The target is a cytidyltransferase-like domain-containing protein from Menderavirus: MNILFPGRFQPIHKGHIHTFNELSKKGKVHIAVIRGAVTSRNLKLNPFSEDQQLDLIQDALPDVEPIIFANGYLPDILEWYKNHGIKIDAIACGSDRINTYAAQLARGGVSDVVIYPVKRLGSATEVRRHLAEDNRLLFQASMPESLHGWYKILKRTVDESDGNIE

The starting design is an 85-residue minibinder: QEYELEDLSPEERAEVLEMARRMDEEGAGELPNLSEDERRHERIARALVRDYLPEGAGDEPTKEQLRKALEILIADLELEDDDDQ

Here is the predicted structure of the unmutated complex.
């Protein structure tokens, strides 16, 4: 069973790791990092680069190969995996997205993929706020231990996105 | 003229998302009887949708290309409001 776990991951945090671990009990989890062409231009909400996002995910989940997608349109993402020999059977979805994901699958003619509701845990917005406010302890409380060493680099990135908006 | 999401208030972004949903429900065609504010939100949505048109669509994308690009824009805007997935 192959499970798609799509998200912004700006950044990945303990809540995402918990969800990944729960999903892994049911099948192989594939992380799709969504960097929408329009919304990724909002550096206040998306300060971390592609390379930073991939490095953070790989440091936290070393057995995973996350894939970056330029849009969150699920039928296109599913086709990419199929073309790479992976049939996605389920998509992890926050309960508030069930109707949106179901509508995308229906419009794309996808009938063989199950939407698997997951509980939302943690907040990437709060992680970014802890960085902006220079609160290392709350940052560490929100992040897996493997990522605690990233503090200074991530703080610099957030500060640059807040202070030098061109 | 392209619009940046950073130039819009959170309320304006929500209205643009809602307008994009209405456009999707009506088949990506022009909506009749829009208020002045609604026409602005429609223009913004149409400008943003161009980032999701296929290479080579040029100035005259097909209706199917516009509908798909609109679906992708909706998905992108909805994900921006979602902090955890």
């Amino acid at each position: 069973m192959n499970i798609l776990f799509p998200g912004r991951f700006q950044p990945i945090h303990k809540g995402h790791i918990h969800t990944f671990n729960e999903l892994s009990k049911k099948g192989k989890v594939h992380i799709a990092v969504i960097r929408g062409a329009v919304t990724s231009r909002n550096l206040k909400l998306n300060p971390f680069s592609e390379d930073q996002q991939l490095d953070l995910i790989q440091d936290a989940l070393p057995d995973v190969e996350p894939i970056i997608f330029a849009n969150g349109y699920l039928p296109d993402i599913l086709e990419w995996y199929k073309n790479h020999g992976i049939k996605i059977d389920a998509i992890a979805c926050g309960s508030d997205r069930i109707n949106t994901y179901a509508a995308q699958l229906a419009r794309g003619g996808v009938s063989d993929v199950v939407i698997y509701p997951v509980k939302r845990l943690g907040s990437a917005t709060e992680v970014r706020r802890h960085l902006a406010e220079d609160n290392r302890l709350l940052f560490q409380a929100s992040m897996p231990e493997s990522l605690h060493g990233w503090y200074k680099i991530l703080k610099r990135t957030v500060d640059e996105s807040d202070g030098n908006i061109e | 003229q392209e619009y940046e999401l950073e130039d819009l208030s959170p309320e304006e972004r929500a209205e643009v998302l809602e307008m994009a949903r209405r456009m999707d429900e009506e088949g990506a065609g022009e909506l009749p009887n829009l208020s002045e504010d609604e026409r602005r939100h429609e223009r913004i949505a149409r400008a943003l949708v161009r980032d999701y048109l296929p290479e080579g669509a040029g100035d005259e994308p097909t209706k199917e290309q516009l509908r798909k690009a609109l679906e992708i824009l909706i998905a992108d805007l909805e994900l921006e409001d979602d902090d955890d997935q």

The site includes a target segment from Ile34 to Asn46, a loop carrying Asn71, Gly72 and Tyr73, and several arginines, among them Arg8, Arg97 and Arg107. The binder meets it mainly through helix 3 and an acidic tail, while helix 2 and the N-terminal loop sit against target Val38. All structures and outcomes here are computed predictions, and none comes from an assay.

The first design carries Glu6Ser + Glu71Asp. Binder Glu6, in the N-terminal loop, only grazes the target, while Glu71 on helix 3 forms a salt bridge with target Arg107. With these substitutions, the complex is predicted to form about as readily. Asp71 keeps the bridge and also meets target Tyr73, so a shorter acid seems adequate. The start remains the running best.

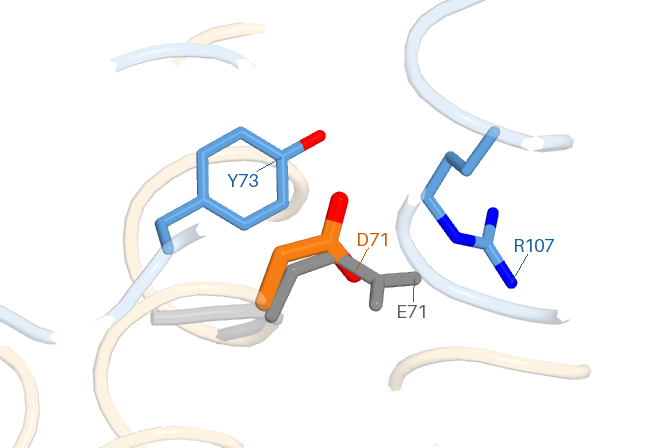
Glu71Asp is shown with the old side chain in gray, the new one in orange, and target Tyr73 and Arg107 in blue. Only one of the repeated predictions is pictured each time, with dashes for its possible hydrogen bonds; a bond that most other predictions lack is treated as absent in the text.

Leu5Phe + Ile72Met + Asp76Leu + Leu79Gln alters the N-terminal loop and helix 3. Binder Leu5 rests on target Val38 and Thr39, Ile72 on Asn71 and Tyr73, and Leu79 on Arg8 and Ile34, while binder Asp76 hydrogen-bonds to Val38 and Thr39. Predicted affinity falls far below that of the running best. No reliable pose emerges, so lost hydrogen bonds at position 76 are only one possible cause.

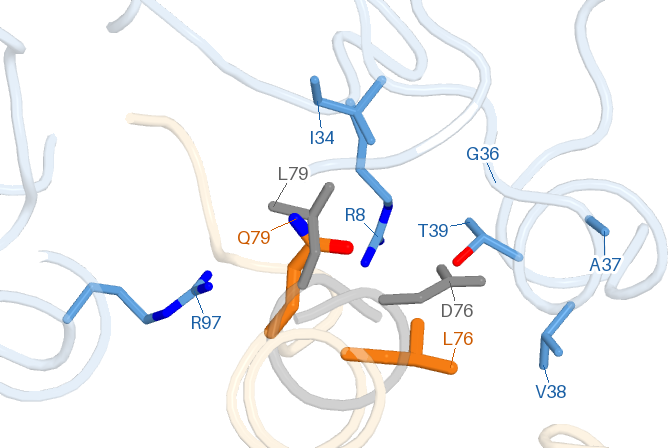
Asp76Leu and Leu79Gln appear with target Arg8, Ile34, Val38 and Thr39.

Leu48Phe + Asp76Lys + Leu79Phe + Asp83Glu revisits two of those positions. It also replaces binder Leu48, which touches target Val38 from helix 2, and the tail's Asp83, which pairs with target Arg8 and Arg128. Engagement will likely be severely impaired. The binder cannot be placed with confidence; reversing the charge at 76 and adding bulky rings could both contribute.

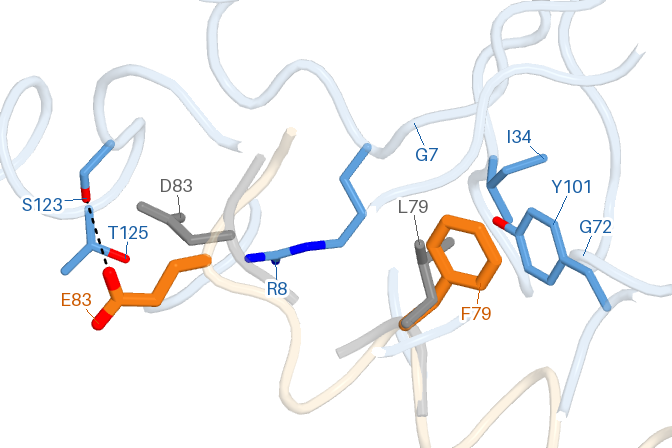
Asp83Glu and Leu79Phe are drawn with target Arg8, Ile34, Ser123 and Thr125.

Glu78Asp + Asp81Asn changes two acids on helix 3. Binder Glu78 lies against target Thr100, and Asp81 only brushes Arg97. The pair appears inconsequential for predicted binding and is not kept. Asp78 loses the Thr100 contact but retains a backbone hydrogen bond to target Arg97, suggesting that neither length at 78 nor charge at 81 matters much.

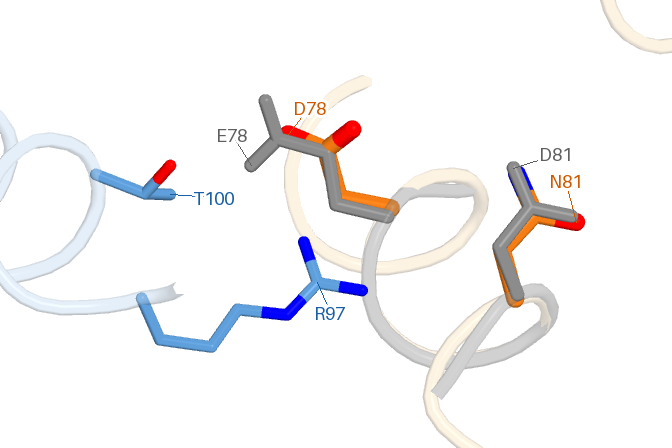
Glu78Asp and Asp81Asn are shown with target Arg97 and Thr100.

Glu4Lys + Asp76Ile replaces a binder loop residue that skims target Arg41, along with the aspartate bonded to target Val38 and Thr39. The complex is expected to form far less readily than with the running best. There is no dependable pose, but isoleucine's side chain cannot accept hydrogen bonds, and Lys4 may also be repelled by Arg41.

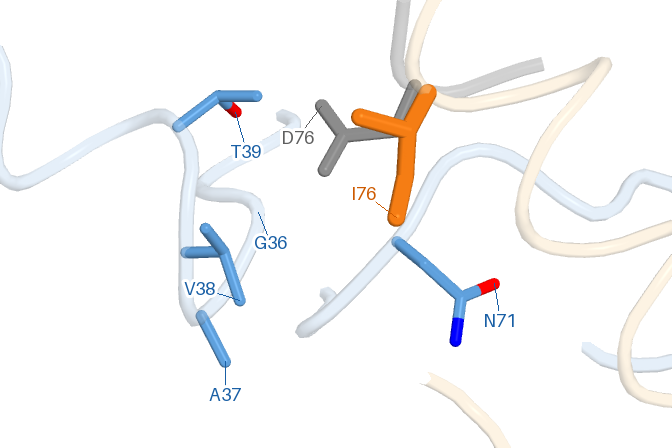
Asp76Ile appears with target Gly36 through Thr39 and Asn71.

Lys68Ala + Glu78Arg falls on helix 3. Binder Lys68 leans on target Tyr73 and pairs with the target's own Asp76, while Glu78 touches Thr100. Computed affinity goes down, and the pose is uncertain. Removing the lysine's contacts, or bringing a positive charge near target Arg97, could be responsible.

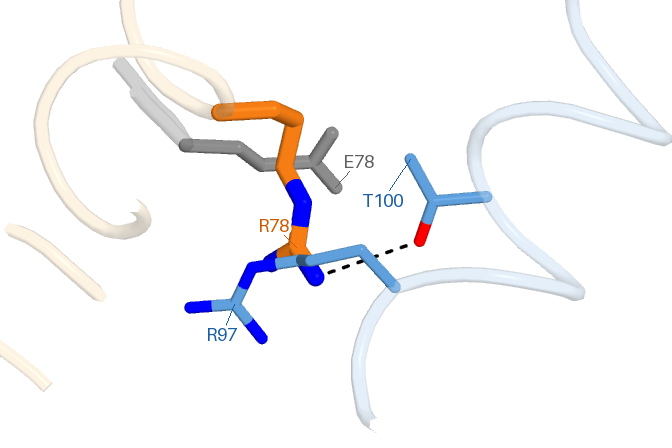
Glu78Arg is drawn with target Arg97 and Thr100.

Glu6Ala + Glu71Leu returns to the binder's peripheral loop glutamate and the one paired with target Arg107. Engagement is predicted to be enhanced, and this design becomes the running best. Ala6 settles against target Asn42, and Leu71 against Tyr73 and Arg107. Binder Asp76 also shifts, bonding to the backbone of target Gly72 in place of Val38. Nonpolar contact with the tyrosine ring and arginine stem may outweigh an exposed salt bridge, though neither substitution is tested alone.

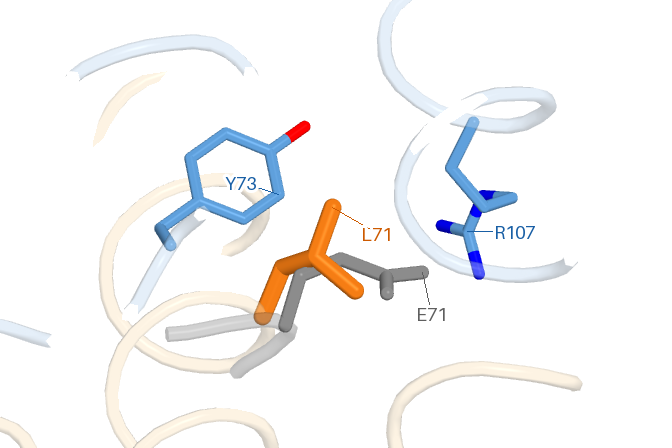
Glu71Leu is shown with target Tyr73 and Arg107.

Asp76Met changes only the binder residue that now touches target Asn71 and bonds to Gly72. It appears highly detrimental to predicted binding, leaving no trustworthy pose. This isolates position 76, where a small carboxylate probably suits the nearby target backbone as a nonpolar chain cannot.

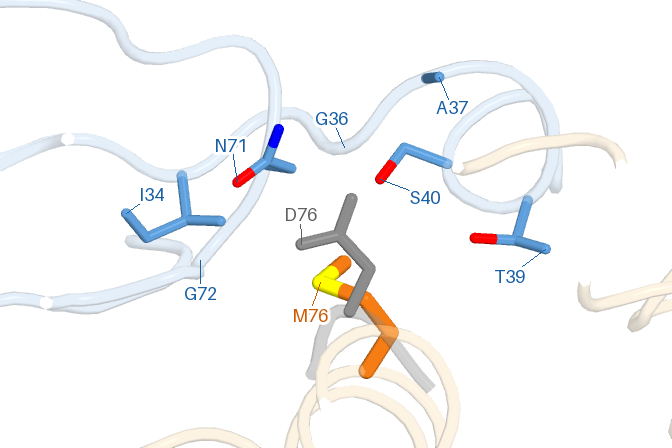
Asp76Met appears with target Gly36, Thr39, Asn71 and Gly72.

Asp24Glu + Asp76Asn + Leu79Lys + Asp83Asn extends to helix 1, where binder Asp24 pairs with target Arg107. Binder Asp76 bonds to Gly72, Leu79 covers Arg8 and Ile34, and Asp83 now makes only glancing contacts. The modelled complex forms far less readily, with no clear pose. Neutralizing two acids and adding lysine near target Arg8 plausibly suits this basic site poorly.

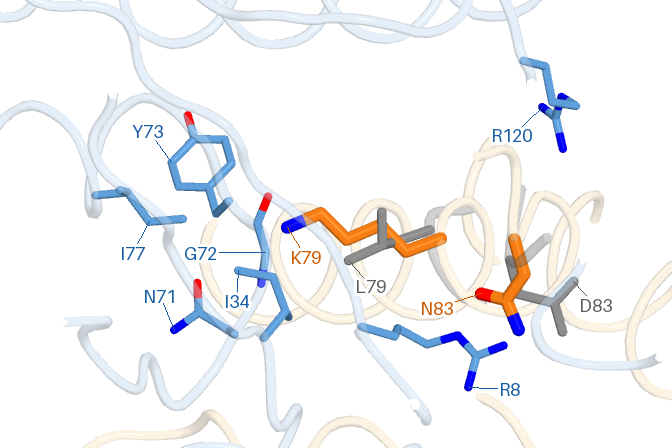
Asp83Asn and Leu79Lys are laid onto the earlier design's pose, with target Arg8, Ile34 and Arg120.

Asp24Leu alone removes the helix 1 salt bridge to target Arg107. Predicted affinity goes up, making this the running best. Leu24 lies against Arg107, and binder Arg67 no longer sits close to that like charge. Nonpolar packing, reduced repulsion or both may explain the gain.

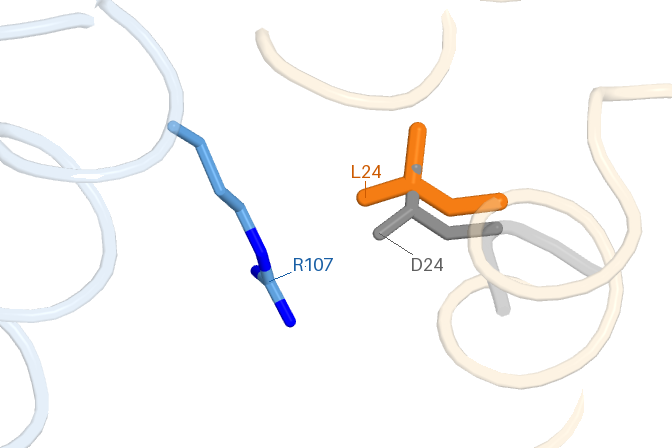
Asp24Leu is drawn with target Arg107.

Asp81Ala trims the helix 3 acid that brushes target Arg97. Engagement is expected to be preserved, and the running best stands. Ala81 has no lasting target contact, consistent with a position that contributes little.

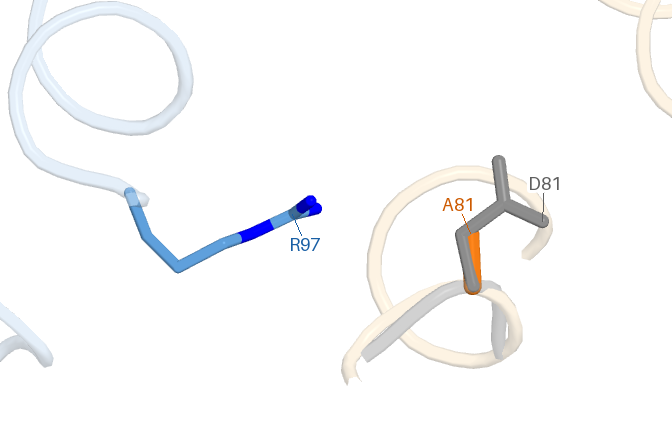
Asp81Ala is shown with target Arg97.

Lys68Arg + Glu78His replaces the binder lysine that meets target Tyr73 and Asp76, and the glutamate on target Thr100. The pair appears detrimental to computed binding. Arg68 keeps the salt bridge but leaves Tyr73, while His78 still touches Thr100. As with Lys68Ala + Glu78Arg, the cost may lie in lost tyrosine packing or in the missing acid at 78.

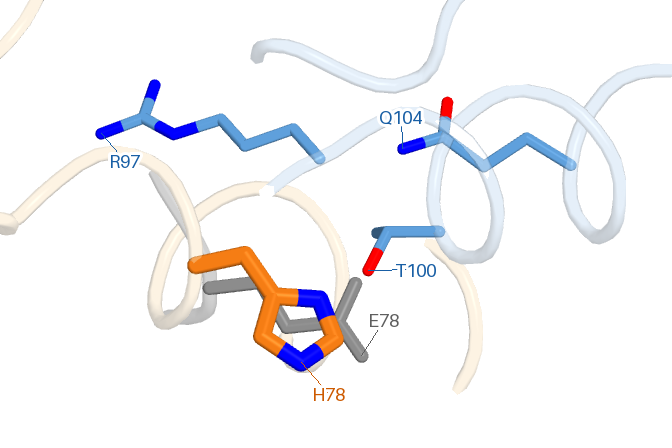
Glu78His appears with target Arg97, Thr100 and Gln104.

Leu5Tyr + Ile72Arg + Leu79Met + Asp81Ala changes the peripheral acid and three nonpolar residues. Binder Leu5 touches target Val38 and Thr39, Ile72 touches Asn71 and Tyr73, and Leu79 touches Arg8 and Ile34. The complex is predicted to form more readily, and all four pass into the running best. Tyr5 additionally reaches target Asn42, Arg72 trades Tyr73 for a salt bridge with target Asp76, and Met79 keeps leucine's partners. The added contacts may drive the gain, but only Asp81Ala has been isolated, and it is neutral.

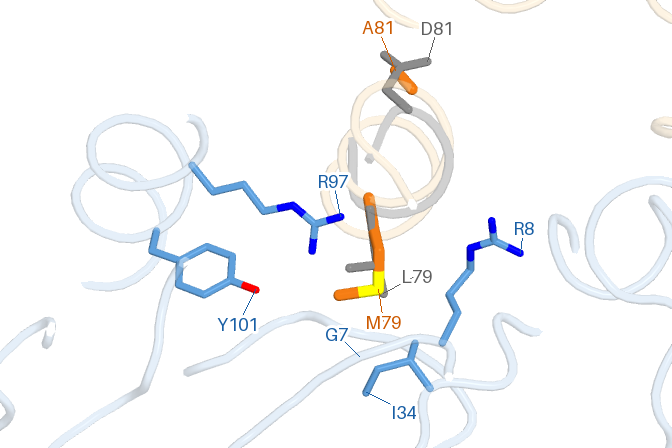
Leu79Met and Asp81Ala are drawn with target Arg8, Ile34 and Arg97.

Glu4Gly + Arg72Lys alters the binder loop residue near target Arg41 and the arginine that meets target Asn71 and Asp76. Modelled affinity goes down. Gly4 makes no stable contact and Lys72 keeps both partners, but binder Lys68 loses target Tyr73 and Asp76. Arginine may support that neighbouring arrangement better, or glycine may loosen the loop.

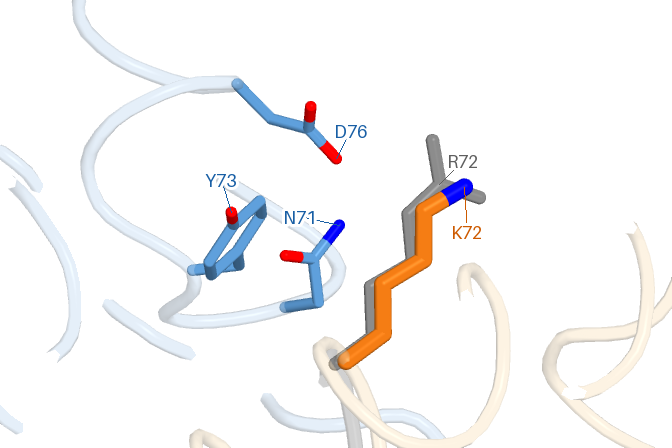
Arg72Lys is shown with target Asn71, Tyr73 and Asp76.

Ala75Leu + Asp83Glu enlarges two binder residues: Ala75 on helix 3, against target Tyr73, and Asp83, now paired with target Arg8 and Arg97. Engagement is predicted to be severely impaired. Leu75 adds target Gln104 and Glu83 keeps both bridges, so local contacts do not explain the drop. Elsewhere, binder Leu24 leaves Arg107 and Tyr52 leaves Val38, suggesting that the extra bulk shifts the binder.

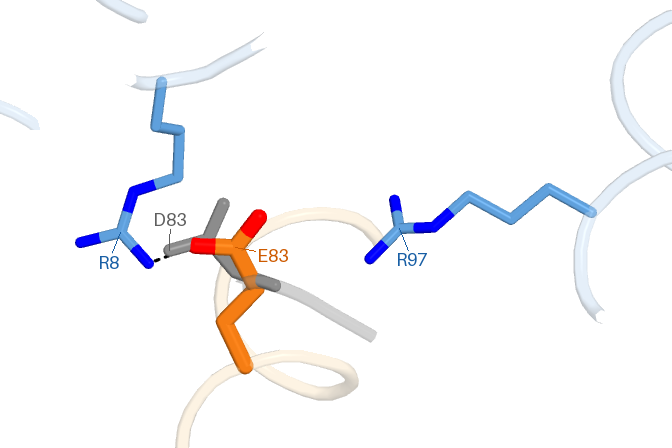
Asp83Glu appears with target Arg8 and Arg97.

The best design overall carries Leu5Tyr + Glu6Ala + Asp24Leu + Glu71Leu + Ile72Arg + Leu79Met + Asp81Ala. Its interface is confidently modelled, and it is predicted to bind far better than the start: QEYEYADLSPEERAEVLEMARRMLEEGAGELPNLSEDERRHERIARALVRDYLPEGAGDEPTKEQLRKALLRLIADLEMEADDDQ

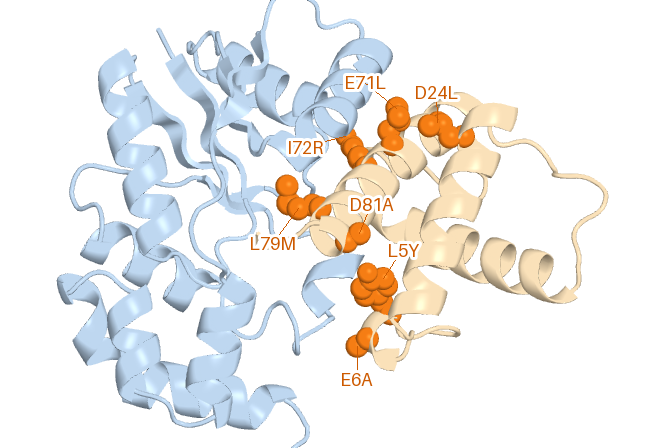
The whole complex shows the target in pale blue and the binder in pale orange, with side chains that differ from the start as orange spheres.

The predictions favor a binder whose helix 3 carries the interface, with aspartate at 76 bonding to the target backbone. Every design that replaces it fares far worse, though only methionine is tested alone. Around target Arg107 and Tyr73, they favor leucine at binder position 24 and probably at 71. Binder Lys68 and Arg72 suit the target's Asp76, while an acid at 78 and aspartate at 83 suit the region around target Arg8 and Arg97.

The favored design also keeps a nonpolar chain at 79 against target Ile34, and surrounds target Val38 with Tyr5, Leu48, Asp51 and Tyr52. Binder position 81 tolerates change. On the weaker evidence of combined substitutions, the things to avoid are positive charge at 78 or 79, loss of Lys68, and extra bulk at 75 and 83.